The target was the NADAR domain-containing protein of Novosphingobium resinovorum.

Target sequence: MGGCVTSFTGAHRFLSNFWPAAVSLDHIIYPTVEHAYQAAKSVEPAKRAIVRMMPNPAMARTAGRRLGVRRDWVAVKVEVMRHLLEQKFAAGSHLADALDATGEMLLEEGNTWGDRFWGVYGGTGANTLGRMLMAIRTKNRDCEFAALLG

Starting minibinder sequence: NEIKITDEELEELGIRFIKAFMKALEKGDYDEFQRLLNQFFSEFERLAENYDPEKGKEIIEFAKDFYEVMLEIAKEDNDDDDEKKYQ

Co-folded model of the target and the binder:
Amino acid sequence: MGGCVTSFTGAHRFLSNFWPAAVSLDHIIYPTVEHAYQAAKSVEPAKRAIVRMMPNPAMARTAGRRLGVRRDWVAVKVEVMRHLLEQKFAAGSHLADALDATGEMLLEEGNTWGDRFWGVYGGTGANTLGRMLMAIRTKNRDCEFAALLG
Amino acid sequence: NEIKITDEELEELGIRFIKAFMKALEKGDYDEFQRLLNQFFSEFERLAENYDPEKGKEIIEFAKDFYEVMLEIAKEDNDDDDEKKYQ
């Protein structure tokens, strides 16, 4: 049936939050999901601008880590990520087609830096990012099926 | 007649400095990086003097935040293992 993507490398690199994909957060366009996610850690426009101006997502991550975190971050971070990924993989887009092409494969964000909430480290983790990607893949297929029936 | 800077102008100035910072990092010239960072902060301090106290404070807070971010980036760039950059 399906295999497993164990990390977002090679042919599956497009699944990474570092992949170029314009997404909107509060009406401002960011060049990657990572930029927008890190910017969302603050409600202050000036701090978000610092994150947004970083030339690559690794620098955006550093900026997000350094600039402090809103009080409600733990409560909102999952929905923030979902909102951004739904834009990156919006039905009908090139990236949505690439996501659909993964079929029924298990998608795991395997990592070497110890993240067990968003991904999998040392064979364990919640893999929240991978779970969201698989849910979006299914949702896009269900929406396409419903449109064909209408 | 007071000249006012917008958030857009602040961002544009920051982007110009980022370009210079990236050139210094590519050469491994951390002395030049530090010099640019000090120059950046000095220029924003002078800029803040042209505004009312509340806006001047916002400009200084932006410059301080930006300074600390760029310093952390330079520390990570000096690390031999840059694995997180493109994974």

All structures and binding outcomes described here were computed predictions, not measurements.

In the mutant carrying the binder swaps I18M and E83I, predicted recognition of the target was intact. I18, on the binder's first helix, had rested against target M53 and P55, whereas methionine kept only P55. At binder position 83, a faint contact with target T112 disappeared. Another flexible, nonpolar residue of similar size apparently sufficed at position 18, but with nothing gained, the starting design remained the current lead.

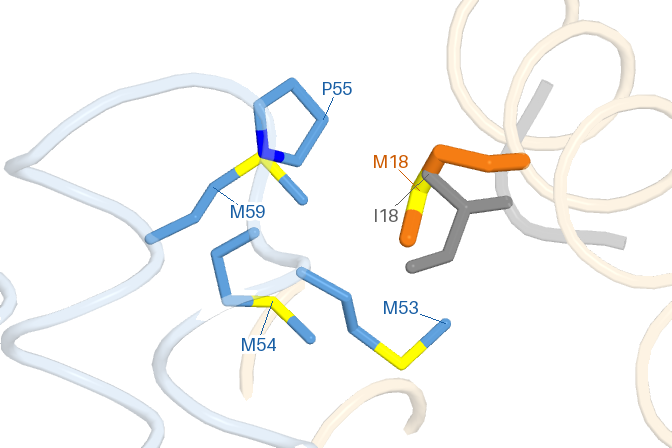
The binder swap I18M beside target M53, M54, P55 and M59, with the old side chain in gray, the new one in orange and target residues in blue. The close-ups each come from a single predicted structure, whose polar contacts are dashed; some don't hold up in repeat predictions, and the text doesn't count them.

The computed consequence of V69A, E83H and Q87V was greatly weakened binding. V69, on the binder's third helix, had nestled among target I50, M54, A63, R66 and L67. Binder E83 had grazed target T112, while Q87 had made backbone hydrogen bonds to target R13 and S16 and touched W113. The mutant could not be placed reliably on the target. Alanine may have underfilled the valine's site, though the terminal swaps could also have contributed.

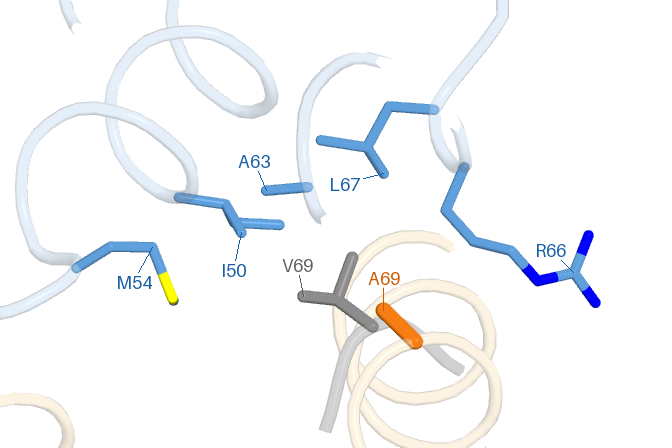
V69A among target I50, M54, A63, R66 and L67, with the mutant laid onto the earlier design's pose.

All told, the mutant with M22F, E72T and Y86Q was predicted to bind more weakly. Binder M22 had spanned target P55 and M59, but the stiffer phenylalanine met only M59. Threonine at 72 retained the glutamate's contact with target T62, and glutamine at 86 gave up a marginal approach to target R13 and F18. Poorer fit against the proline was one plausible cause, although no swap was tested alone.

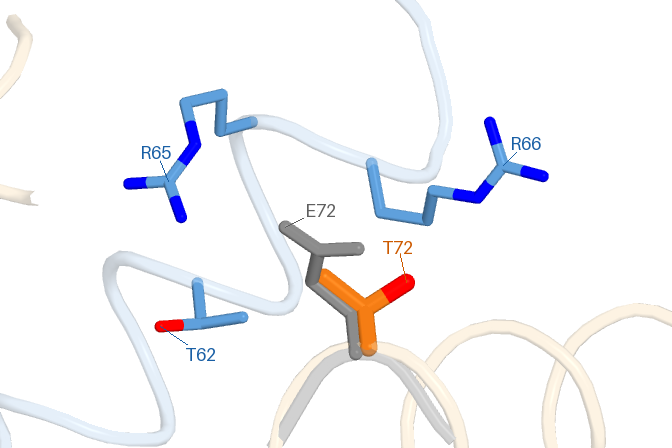
E72T with target T62, R65 and R66.

In the mutant combining E11M and I15F, modelled recognition was essentially unchanged. Binder E11 had formed a salt bridge with target R52 and leaned on M53; methionine lay against target A49 and M53 instead. Phenylalanine at 15 touched target M53, as isoleucine had. The salt bridge thus seemed dispensable, or at least replaceable by nonpolar contact. Neither swap was kept.

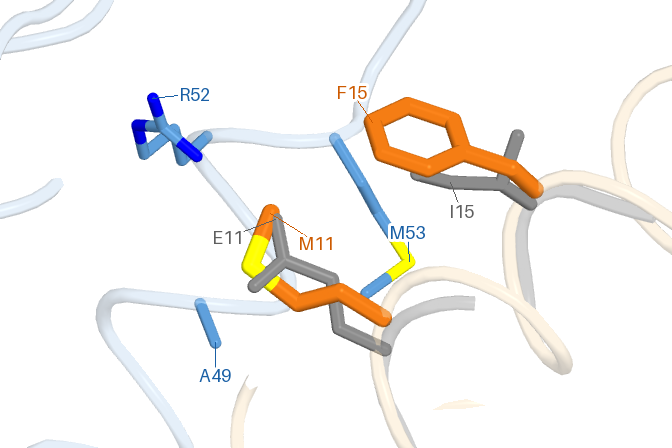
E11M and I15F beside target A49, R52 and M53.

The predicted consequence of Y51Q and N78K was strengthened binding. Binder position 51 lay in a loop and position 78 on the third helix, and neither engaged the target consistently before or after the swaps. The contacts therefore did not explain the gain. This mutant became the current lead, and both swaps were carried forward.

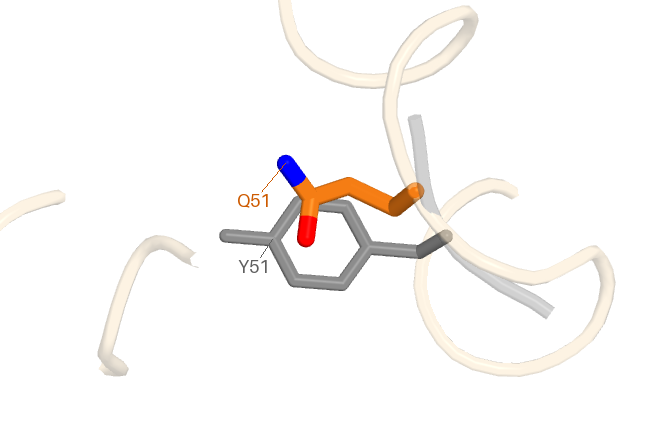
Y51Q, with no target residue near enough to be drawn.

Taken together, D65F and M70F were expected to make binding far weaker than in the current lead. Binder D65 had touched target L67, and phenylalanine there also reached K47, I50 and R66. The ring at 70 kept the methionine's contact with target M54. Nearby, binder E72 gained salt bridges to target R65 and R66, while binder V69 lost target L67. Wider contact did not mean better fit, perhaps because the bulky rings disturbed the seating of the third helix.

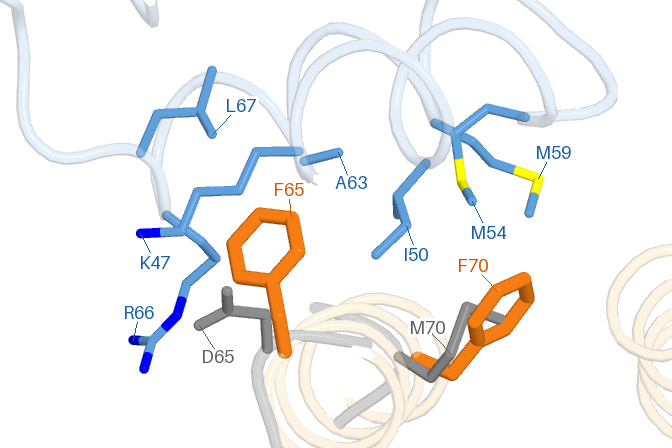
D65F and M70F with target K47, I50, M54, M59, A63, R66 and L67.

In the mutant bearing G14S, L36I and Y86R, predicted recognition was better. Glycine at 14, on the binder's first helix, had scarcely reached target M53, whereas serine settled against it. Binder positions 36, on the second helix, and 86 had no lasting target contact in either design. Serine may have filled a small gap or steadied the helix, but its share of the gain was not isolated. All three swaps entered the current lead.

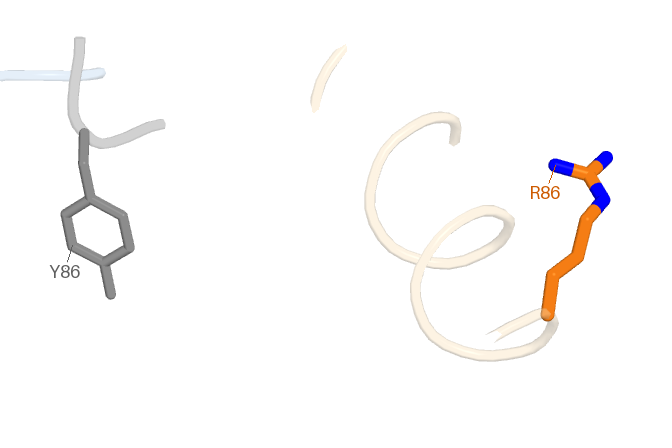
Y86R, with the old binder laid onto the new pose and no target residue near enough to be drawn.

The modelled consequence of S14P, F62M and V69S was severely weakened binding. In the current lead, binder S14 met target M53, binder F62 covered target I50 and M53, and binder V69 sat against target A63, R66 and L67. No trustworthy arrangement emerged for the mutant complex. Each swap was suspect, since proline disrupts helices, methionine lacks a broad aromatic face, and serine is smaller and more polar than valine.

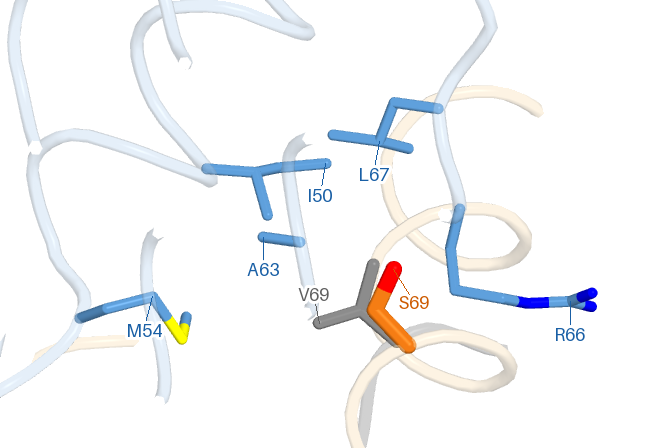
V69S among target I50, M54, A63, R66 and L67, with the mutant superimposed on the earlier design's pose.

Overall, the mutant with I18T, I73A and E76Q was predicted to bind much more weakly. Threonine at 18 kept target P55 but lost M53, and alanine at 73 kept target M59 but lost T62. Binder E76 had hydrogen-bonded to target T62 and paired with the charge of R65; neutral glutamine only brushed them. New contacts from binder F66 to target M53 and binder M70 to target M59 apparently could not offset losses on both helices.

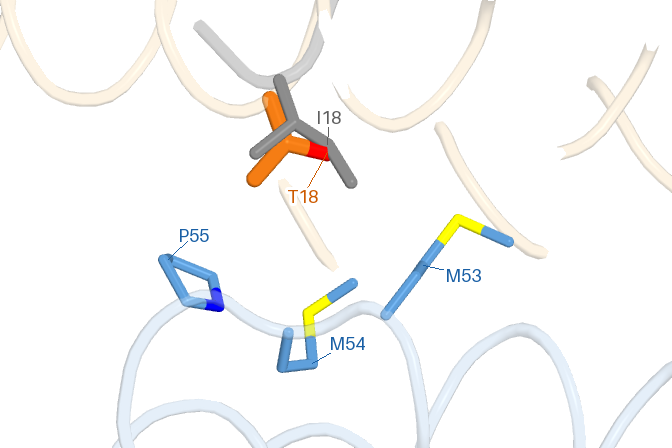
I18T beside target M53, M54 and P55.

In the mutant pairing I15V with F62L, computed recognition was poorer. Valine at 15 preserved the contact with target M53. Leucine at 62, however, touched only target I50, where phenylalanine had bridged I50 and M53. The shorter reach at 62 seemed the likelier cause, suggesting that a flat ring suited this nonpolar stretch of target helix.

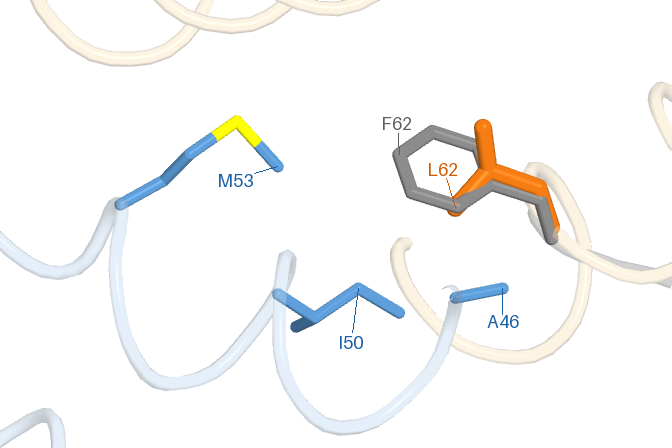
F62L with target A46, I50 and M53.

The expected consequence of M22H and M70L was weakened binding. Histidine at 22 still met target P55 and M59, though it offered these nonpolar residues a more polar surface. Leucine at 70 lost the methionine's hold on target M54, which binder V69 now touched. The long, pliable methionines may have followed this surface better than a ring or a branched chain could.

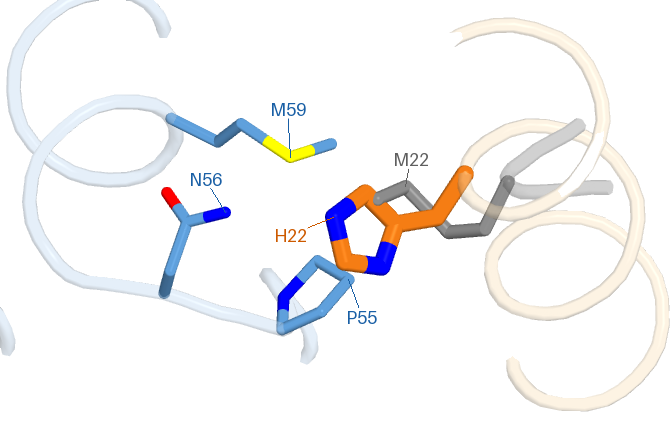
M22H beside target P55, N56 and M59.

All told, the mutant with D65V and I73M bound far more weakly in the prediction. Binder position 65 left target L67 for A46, K47 and I50. Position 73, formerly against target M59 and T62, now met M54, T62 and A63 and made a backbone hydrogen bond to R66. The binder had moved, separating its M22, E68 and V69 from target P55, R66 and A63, respectively. Fresh contacts, including binder V69 with target I50, seemed poor compensation.

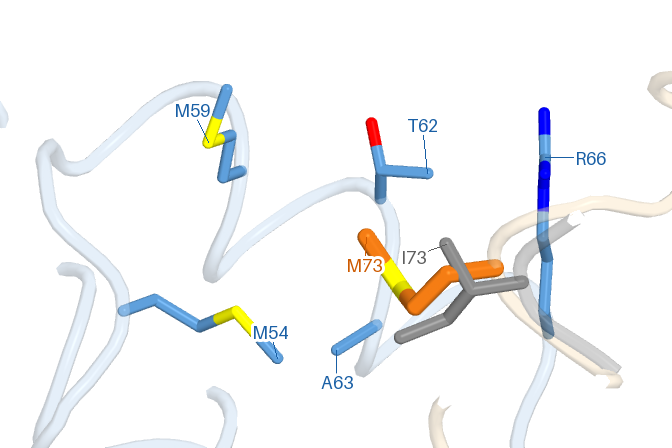
I73M with target M54, M59, T62, A63 and R66, the old binder laid onto the new pose.

In the mutant containing E11Y and I18S, predicted recognition was much poorer. Tyrosine at 11 lay against target R52 and M53, replacing the salt bridge to R52 with a hydrogen bond. Serine at 18 retained target P55 but exchanged nonpolar contact with M53 for a hydrogen bond to its backbone. Because E11M had shed the salt bridge without evident cost, lost hydrophobic bulk at 18 was the more plausible cause, although the tyrosine could not be excluded.

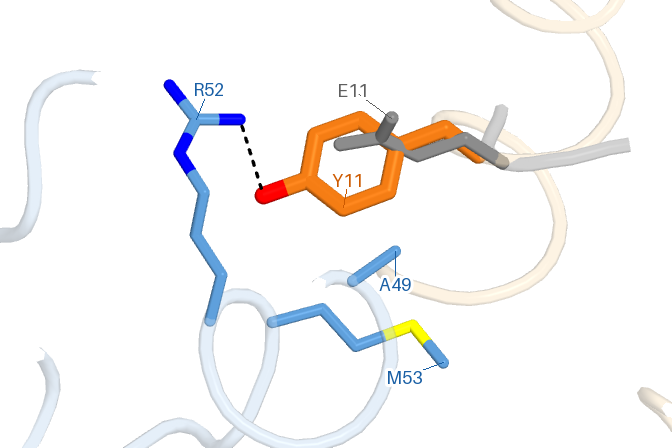
E11Y beside target A49, R52 and M53.

The computed consequence of I15K, I18L and E68D was preserved binding. Lysine at 15 maintained contact with target M53, despite bringing a positive charge near R52. Leucine at 18 touched target M53 and M54 in place of M53 and P55, and aspartate at 68 conserved the salt bridge to target R66. The essential chemistry appeared to survive, and the current lead stayed as it was.

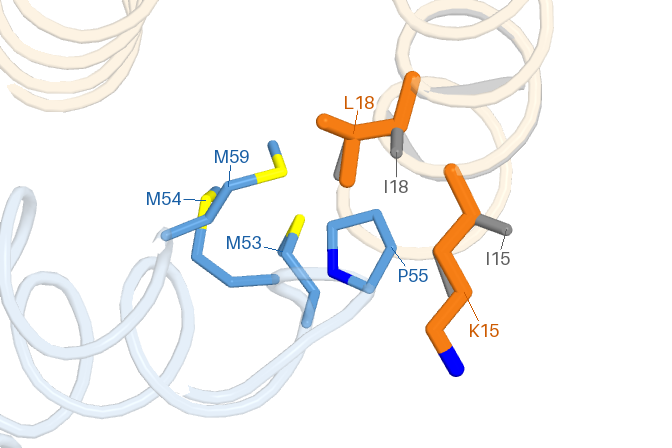
I18L and I15K with target M53, M54, P55 and M59.

In sum, the mutant with F62L, F66M and E76M was predicted to bind far more weakly. Binder position 62 moved from target I50 and M53 to A46, while position 66 stayed on target I50. Methionine at 76 lay against target A58, M59 and T62, without the glutamate's hydrogen bond to T62 or salt bridge to R65. The binder slid, and its E11 and S14 lost target M53. The aromatic pair, the polar anchor or both had probably held it in register.

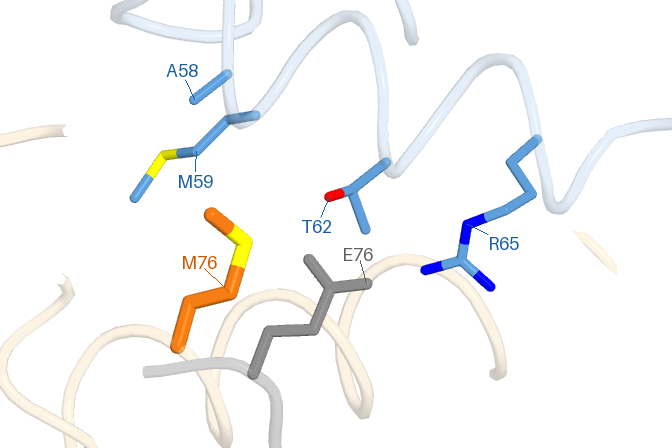
E76M with target A58, M59, T62 and R65.

In the mutant joining I18Y and E76S, modelled recognition was far poorer. Tyrosine at 18 met target P55 and M59 rather than M53 and P55, and serine at 76 no longer engaged target T62 or R65. The binder again changed position, its V69 gaining target I50 and M54 while its M22 lost target P55. An oversized ring, the missing carboxylate or both could have been responsible.

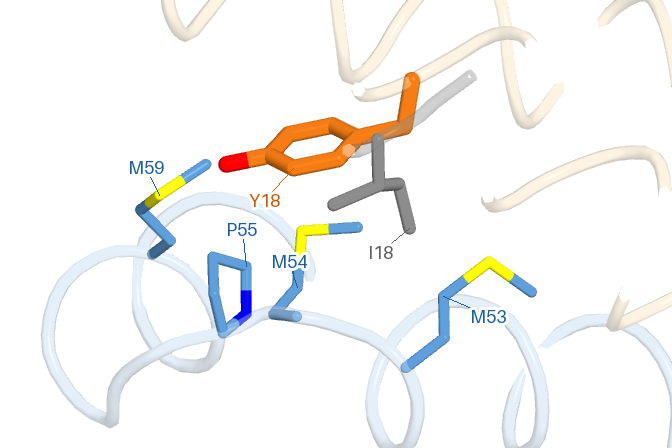
I18Y beside target M53, M54, P55 and M59.

The predicted consequence of E11I, K55R and E68S was largely unaltered binding. Isoleucine at 11 traded the salt bridge with target R52 for contact with A49 and stayed on M53. Serine at 68 held target R66 by a hydrogen bond instead of a salt bridge, and binder position 55 remained without a steady partner. Neither ion pair appeared essential, but the swaps were not adopted.

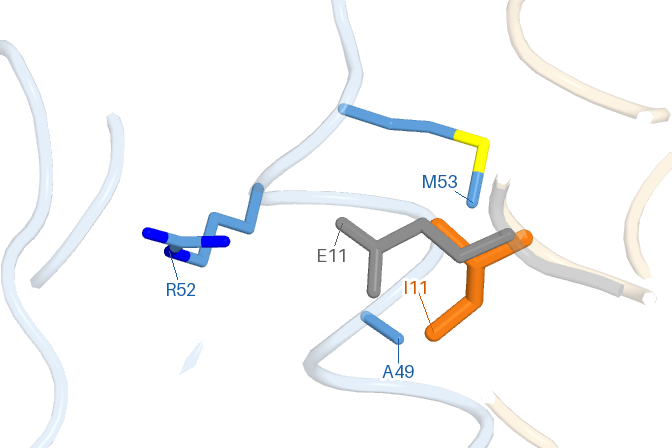
E11I beside target A49, R52 and M53.

On balance, the mutant with E11D, E72D and I73V was expected to bind about as well as the current lead. Aspartate at 11 lost the salt bridge to target R52 and only skimmed M53, while aspartate at 72 left target T62 to pair with R66. Valine at 73 preserved the isoleucine's contacts with target M59 and T62, probably because it has the same branching near the backbone. These swaps were also set aside.

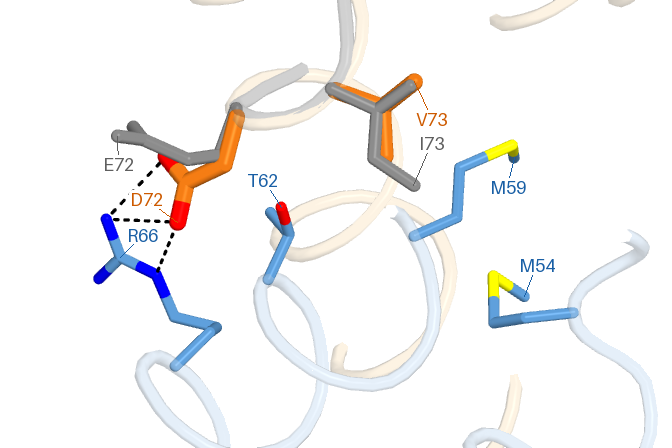
I73V and E72D with target M54, M59, T62 and R66.

The best design overall carried G14S, L36I, Y51Q, N78K and Y86R. It was predicted to bind better than the starting design, through a confidently modelled interface.

Final minibinder sequence: NEIKITDEELEELSIRFIKAFMKALEKGDYDEFQRILNQFFSEFERLAENQDPEKGKEIIEFAKDFYEVMLEIAKEDKDDDDEKKRQ

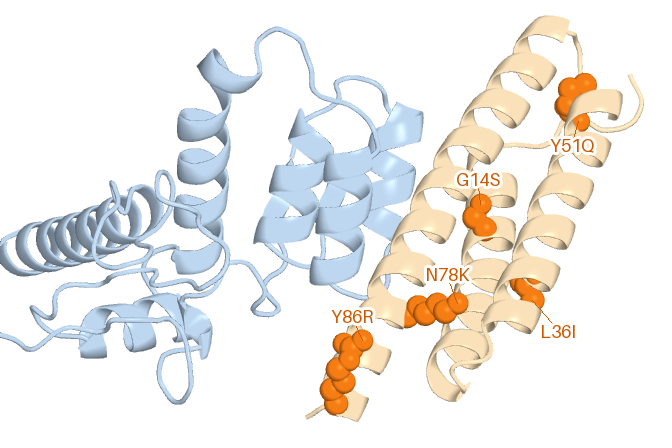
The whole final complex, with the target in pale blue, the binder in pale orange and side chains that differ from the start as orange spheres.

The predictions favored a binder that laid two helices over the target's nonpolar I50, M53, M54, P55 and M59, with polar partners for neighboring T62, R65 and R66. Because swaps always came in groups, the preference at each position remained an inference. On the binder's first helix, position 18 suited a medium-sized nonpolar side chain such as isoleucine, leucine or methionine, whereas serine, threonine and tyrosine accompanied large predicted losses. Methionine fared best at 22. Serine at 14 was the only retained swap in steady contact with the target, a reminder that some gains arose away from the interface.

On the binder's third helix, the predictions favored phenylalanine at 62 and 66, valine at 69, methionine at 70, and isoleucine or valine at 73. Glutamate at 76, facing target T62 and R65, looked like the main polar anchor, since every mutant lacking it fared far worse. Hydrophobic replacements for binder D65 likewise appeared only in much poorer mutants. Binder positions 11, 15 and 68 were more permissive, and 72 accepted either acidic residue. The changes to avoid, on these predictions, were shrinking the central nonpolar residues to alanine or small polar side chains, putting proline in the first helix, removing the charge at 76, and adding aromatic bulk at 18, 22, 65 or 70.